User: The target is a bacterial DUF600 family protein: MSDIREDKNTLNGMFQELSNVIVPSLPAEWIKIVAGYFIETESKVSHFQLFVLNENDDDYLDLVKESWESDKYDNAIVDAEDVCKKIHEICCKVGDDWSMMTFVVECDGAYNVDYSYEPIKSYDARYLLDWQSSYLA
The starting minibinder is: MKRESELLERLEINGIEVFIFLIRGDLFSIKIEVGNNNYRFFFRLSNGLDRKLLRETAREFVRYVERKEERQAEKEAAQ

This is the structural model for those sequences.
Amino acid sequence: MSDIREDKNTLNGMFQELSNVIVPSLPAEWIKIVAGYFIETESKVSHFQLFVLNENDDDYLDLVKESWESDKYDNAIVDAEDVCKKIHEICCKVGDDWSMMTFVVECDGAYNVDYSYEPIKSYDARYLLDWQSSYLA
Amino acid sequence: MKRESELLERLEINGIEVFIFLIRGDLFSIKIEVGNNNYRFFFRLSNGLDRKLLRETAREFVRYVERKEERQAEKEAAQ
């Protein structure tokens, strides 16, 4: 069985890495990052959503959507998704098989991680809308 | 280094054009155009390319886009 203290230190390092792959791409006025990593229960299809709130904006910027016409955020998105996959693998080794992870970072460096264990169905996109309503208000 | 992508499929779902790209290995992206709005998603298939699962995933994202468009339309009508 893994040492809980060693696994916790490893996870803290991975959350720091997650911030480090996202933040350099952001405009200087960013104030809040909201990232979601989702794993569908049956299909095991996973995907990643990344939103940023900037100081003078009323709404979050959807960075995955913004990558349509520009490759500015593509590396950050791919690298962040890879880090999330590694975090899930580490958690699974200790029996913590969550279906959804939400990572929130504020510009002062404070961060929070929430997990959900409710099954995610492949044909129902409502969970994404519910997630966005909860975290992007 | 700039990521290369390969167009795998072009689909039409409920009158909406969908373009699916292979990014690398088991990582894919999808582009969906609705009117003047553009949507893009990155997703991973656990066993790499699986045609049936790829299309099922595309339909899931189209349903998400349709709901998003409906919410935006309702918001505009209420104002």
Where do they meet?

Advisor: The binder's fourth strand lies along the target strand carrying Val45 and His47. Its sheet faces target Val64, Trp68 and several acidic residues, while its helix covers the target from Tyr123 to Gln132. All structures and binding outcomes here are computed predictions, not measurements. Each step makes a substitution in the parent, the best binder so far.

User: Binder Arg67, in the helix, touches target Leu129 near Arg126. What happens to binding with R67V?

Advisor: Predicted binding increases, and this becomes the parent. Valine keeps the Leu129 contact and probably relieves repulsion between the two arginines.

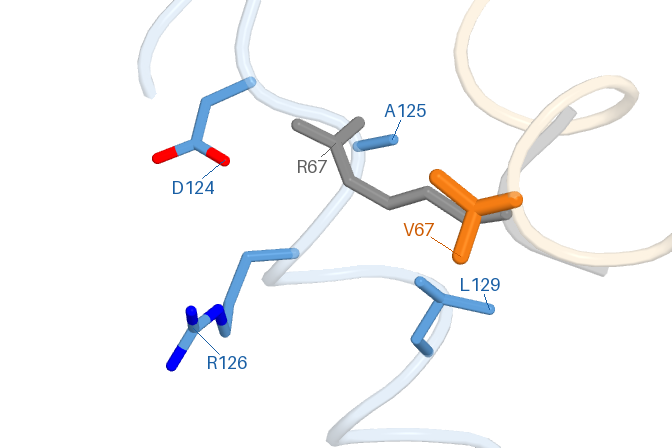
R67V near target Arg126 and Leu129, with the old side chain gray, the new one orange and target residues blue. In every panel, a dashed line is a polar contact in that particular model; the text goes by what most predictions agree on, which may be fewer bonds.

User: Binder Tyr64, also helical, contacts target Ala125, Leu128 and Leu129 and hydrogen-bonds to Gln132. Does Y64V gain or lose affinity?

Advisor: It loses predicted affinity, so the parent stays. Of those partners, valine reaches only Ala125, and is probably too short for this patch.

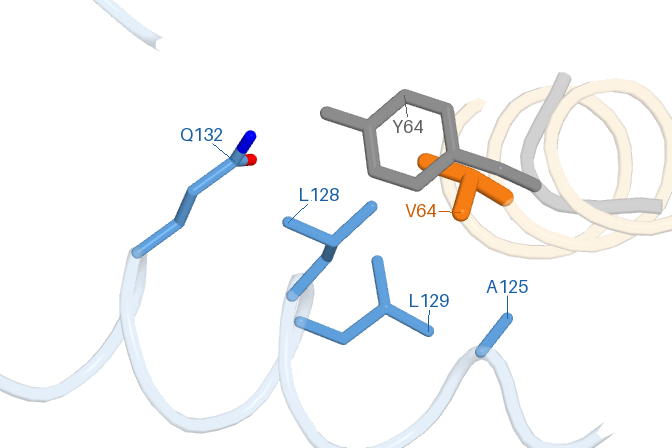
Y64V with target Ala125, Leu128, Leu129 and Gln132.

User: True or false: Y64I, replacing that same tyrosine, would outperform the parent.

Advisor: True, as predicted binding goes, and it carries forward. Isoleucine reaches target Ala125 and Leu128. Its extra carbon over valine may give a snug hydrophobic fit that makes the hydrogen bond dispensable.

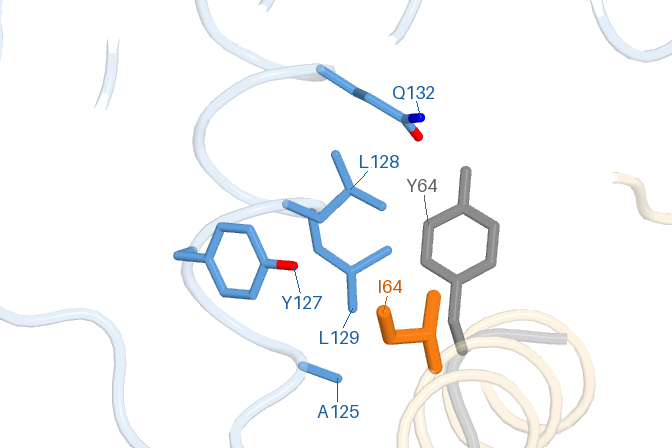
Y64I with target Ala125, Leu128, Leu129 and Gln132.

User: Binder Asn38, on strand four, rests against target Trp68. Up, down or flat for N38T?

Advisor: Sharply down in the prediction, so asparagine stays. Threonine only grazes target Lys65 and Trp68, and binder Glu33 also loses Trp68. The branched side chain may fit poorly beside that ring.

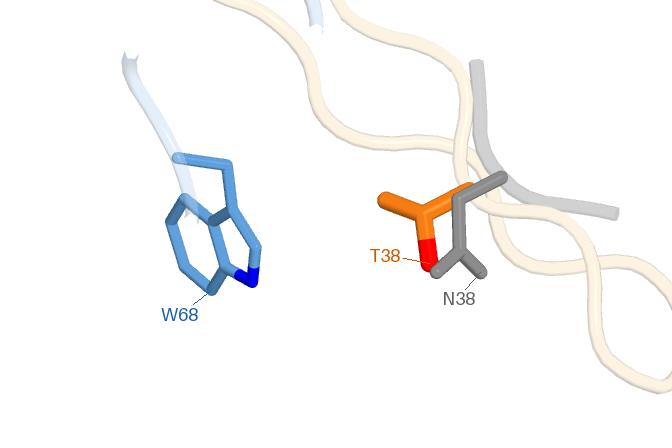
N38T beside target Trp68.

User: On the same strand, binder Phe43 contacts target Val45 and His47. In what direction, if any, would F43A move binding?

Advisor: Steeply downward, as modelled. Alanine hardly reaches the target strand, probably leaving a gap where the ring sits in the parent.

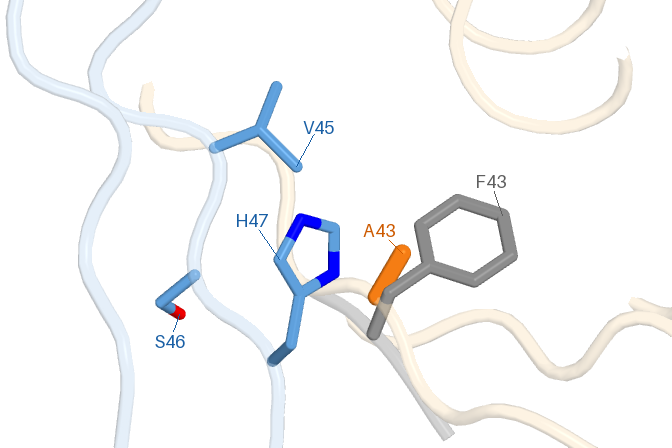
F43A opposite target Val45, Ser46 and His47.

User: Binder Thr57, in the helix, just brushes target Val45. Which way does affinity move with T57I?

Advisor: Upward in the prediction, giving a new parent. Isoleucine sits against target Val45 and Tyr123, which likely suit a nonpolar side chain better than a hydroxyl. Binder Phe41 also gains contact with target His47.

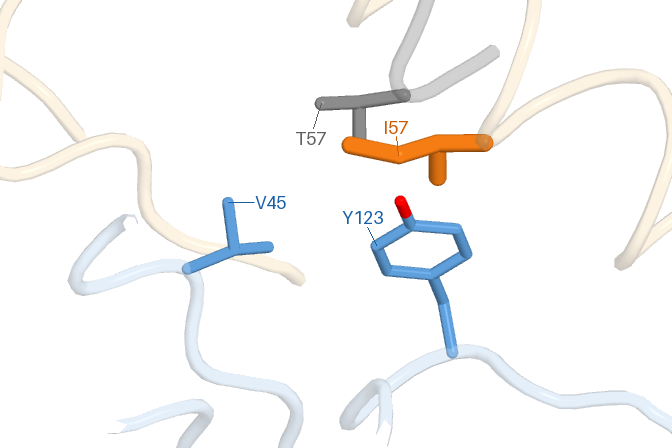
T57I with target Val45 and Tyr123.

User: Binder Arg40, on strand four, touches target Val64, hydrogen-bonds to Ser67 and forms a salt bridge with Asp74. What happens with R40V?

Advisor: Predicted binding increases, and the substitution is kept. Valine nestles against target Val64, Lys65 and Trp68, while the backbone of binder Met1 now hydrogen-bonds to target Ser67 and Asp74. A compact hydrophobic residue may suit this patch and leave room for the binder's N-terminus.

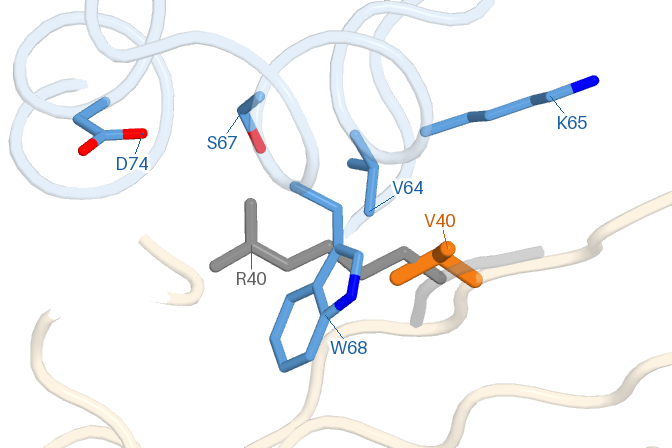
R40V among target Val64, Lys65, Ser67, Trp68 and Asp74.

User: Binder Ser29, on strand three, grazes target Trp68. Does S29K gain or lose affinity?

Advisor: It loses a great deal of predicted affinity. Lysine hydrogen-bonds to the backbone of target Ser67, while binder Met1 loses its bonds to Ser67 and Asp74. The long, charged side chain may compete with the N-terminus.

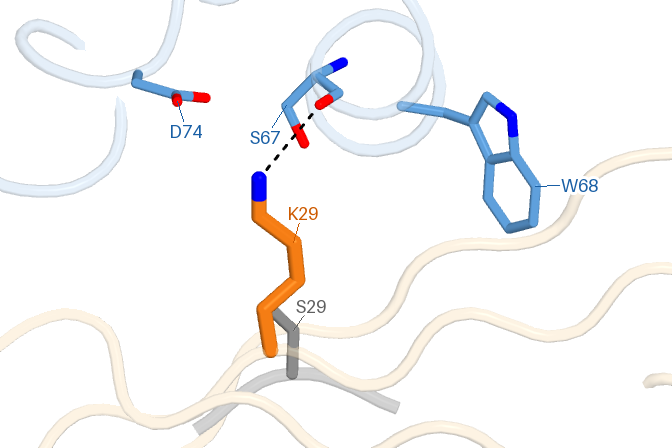
S29K near target Ser67, Trp68 and Asp74.

User: Binder Arg10, on strand one, has no lasting target contact. True or false: R10T would beat the parent.

Advisor: False, they are predicted to tie, and a tie leaves the parent in place. Threonine makes no lasting contact either, which likely explains the result.

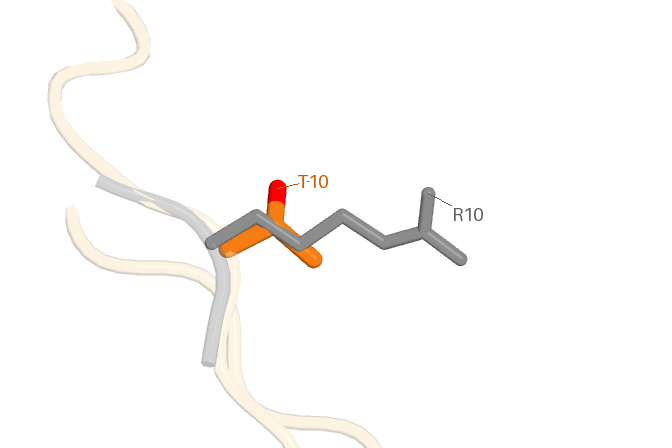
R10T, with no target residue close enough to show.

User: Binder Lys2, in the N-terminal loop, leans on target Trp68. Up, down or flat for K2I?

Advisor: Flat, as computed. Isoleucine touches target Trp68 and Asp74, and its backbone bonds to Asp74. Binder Met1 lets go of target Ser67 and Ile77, so gains and losses may cancel.

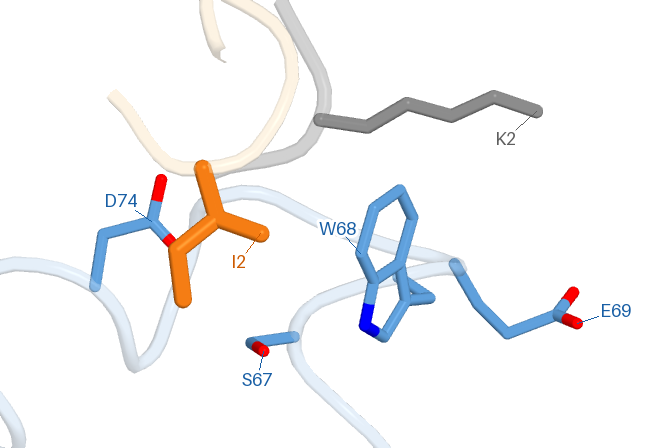
K2I near target Ser67, Trp68 and Asp74.

User: Binder Ile57 sits against target Val45 and Tyr123. Where, if anywhere, would I57W move binding?

Advisor: Far downward in the prediction. Tryptophan reaches target Glu40, His47 and Tyr123, but binder Phe41 loses its packing against His47, and binder Phe42 its backbone hydrogen bond there. The bulky ring probably disturbs the neighbouring strand.

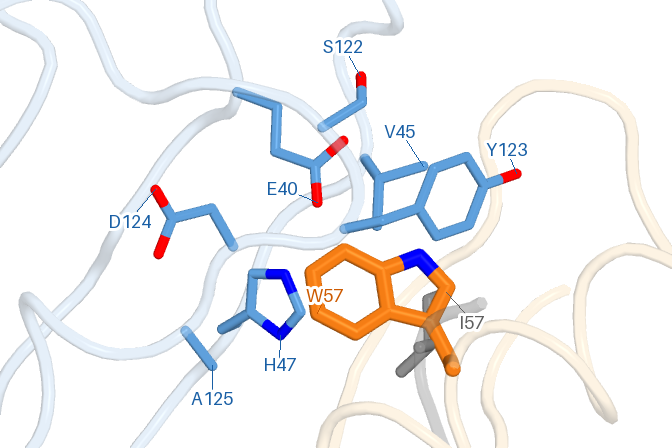
I57W among target Glu40, Val45, His47 and Tyr123.

User: Binder Leu27, on strand three, scarcely reaches target Val78 and Glu81. Which way does affinity move with L27R?

Advisor: Nowhere; predicted affinity stays put. Arginine forms salt bridges with target Glu81 and Asp82, but the same two His47 contacts disappear. That loss, or competition from water, may offset the bridges.

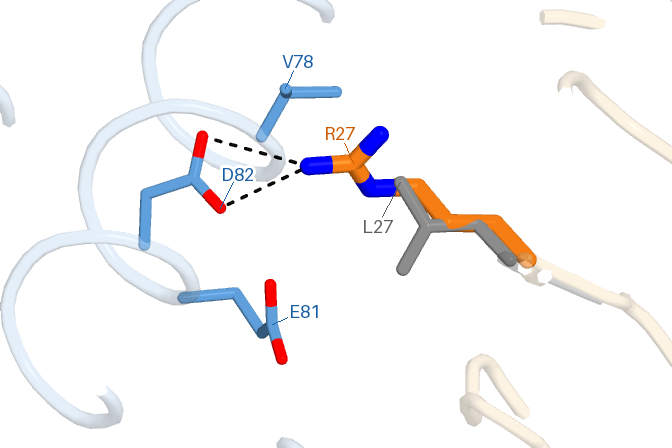
L27R with target Val78, Glu81 and Asp82.

User: Back at binder Ser29, which grazes target Trp68, what happens with S29Y?

Advisor: Predicted binding holds about level. Tyrosine lies against Trp68 and hydrogen-bonds to target Ser67. Binder Met1 loses some packing but keeps its backbone bonds, perhaps explaining why tyrosine is tolerated better than lysine.

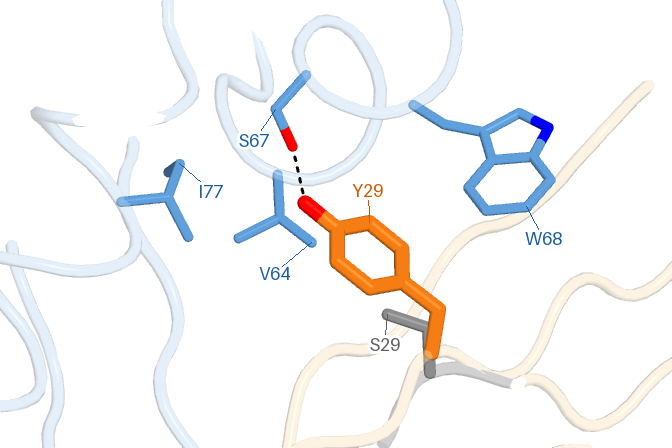
S29Y beside target Ser67 and Trp68.

User: Binder Glu60, in the helix, touches target Tyr123 and hydrogen-bonds to the Ala125 backbone, close to the like-charged Asp124. Does E60R gain or lose affinity?

Advisor: It loses heavily in predicted affinity. The binder cannot be placed reliably, so there are no new contacts to interpret. Arginine's side chain cannot accept a backbone hydrogen bond, which may matter more than matching Asp124 with an opposite charge.

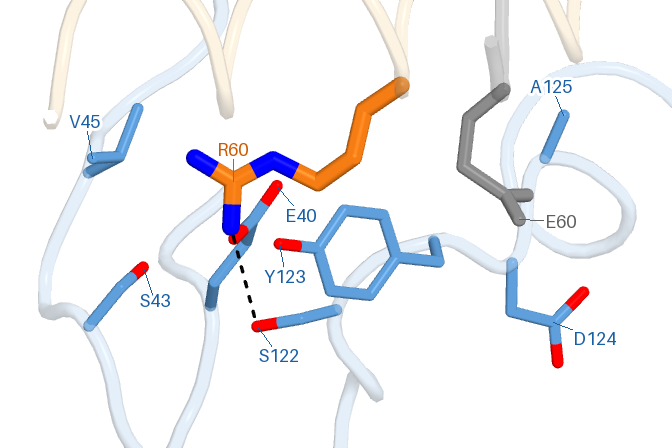
E60R near target Tyr123, Asp124 and Ala125.

User: True or false: E60Y, replacing that glutamate with a neutral ring, would outperform the parent.

Advisor: False, it is predicted to bind far worse, again without a reliable placement. Both results suggest that glutamate's size and hydrogen bonding suit this target loop.

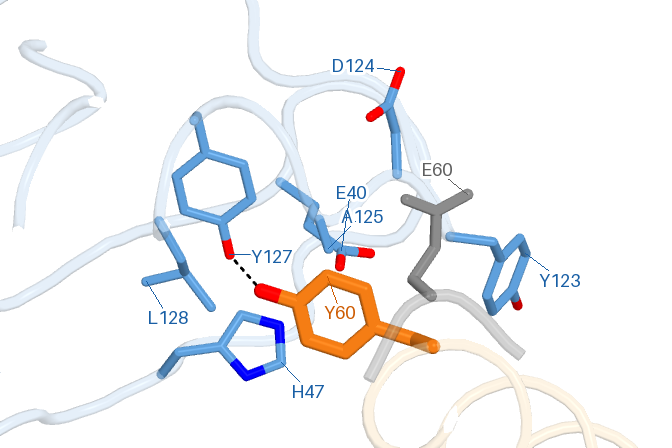
E60Y near target Tyr123, Asp124 and Ala125.

User: Binder Phe43 now rests on target His47. Up, down or flat for F43W?

Advisor: Down by a wide predicted margin. Tryptophan touches target Val45, Ser46 and His47, yet binder Phe41 and Phe42 lose their His47 contacts and binder Leu53 leaves Val45. The larger ring probably crowds its neighbours.

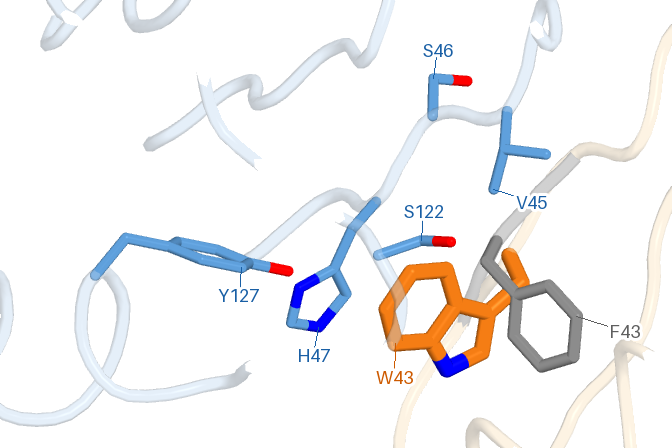
F43W opposite target Val45, Ser46 and His47.

User: In what direction would F43R, replacing the same ring on target His47, move binding?

Advisor: Strongly downward, as computed, with no trustworthy bound arrangement. Taken with alanine and tryptophan, this suggests the position needs a nonpolar group of phenylalanine's size.

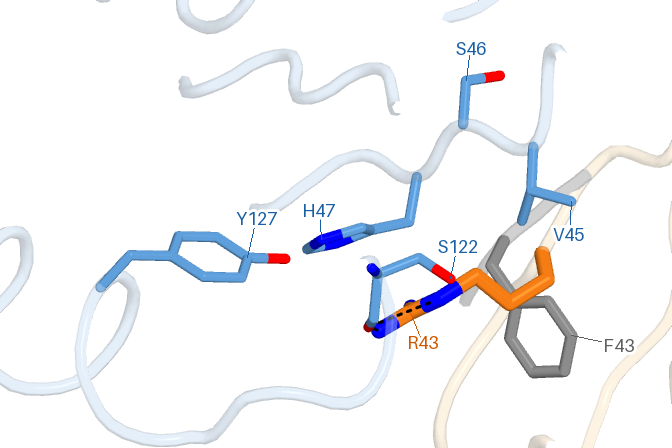
F43R opposite target Val45, Ser46 and His47.

User: Binder Arg3, in the N-terminal loop, forms a salt bridge with target Asp71. Which way does affinity move with R3P?

Advisor: Nowhere much in the prediction. Proline has no persistent target contact, so the bridge probably contributes little.

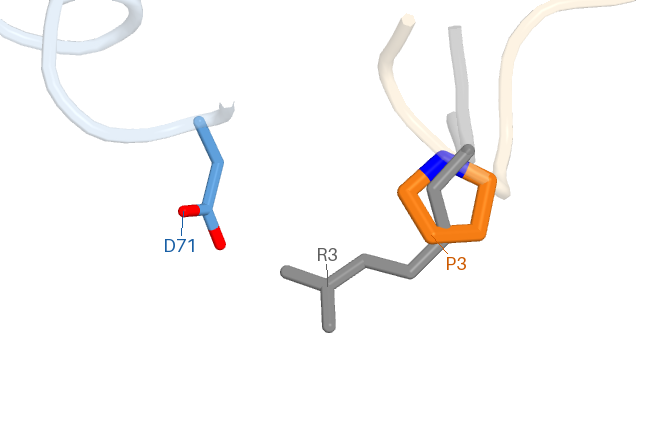
R3P near target Asp71.

User: Which design comes out best?

Advisor: The one carrying R40V/T57I/Y64I/R67V. It is predicted to bind far better than the start, with a confidently modelled interface. Its sequence is: MKRESELLERLEINGIEVFIFLIRGDLFSIKIEVGNNNYVFFFRLSNGLDRKLLREIAREFVRIVEVKEERQAEKEAAQ

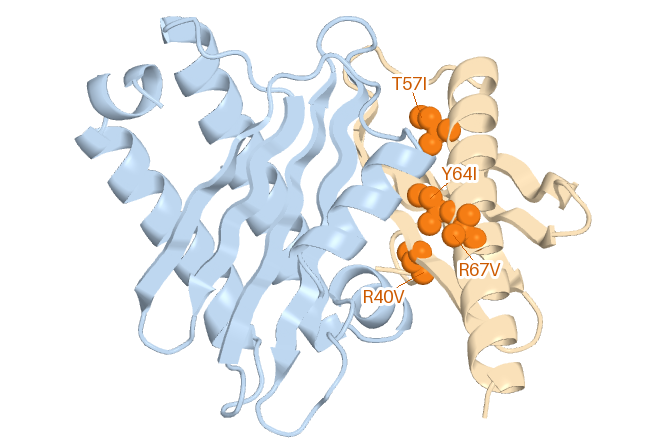
The final complex, with the target pale blue, the binder pale orange and substituted side chains as orange spheres.

User: What does this target want from a binder?

Advisor: The predictions favor a binder strand whose backbone pairs with target Lys44, Ser46 and Phe48, flanked by moderately sized hydrophobic residues. Binder Val40 fits target Val64 and Trp68, binder Ile57 fits target Val45 and Tyr123, and binder Ile64 and Val67 together cover target Ala125, Leu128 and Leu129. They also favor keeping binder Asn38, Phe43 against target His47, and Glu60 bonded to the target's Ala125 backbone.

On the binder, they argue against tryptophan at 43 or 57, shrinking to alanine at 43 or valine at 64, threonine at 38, tyrosine at 60, and positive charge at 29, 43 or 60. Salt bridges from positions 3 and 27 make little difference to predicted binding, so a well-sized side chain appears to count for more than extra contacts.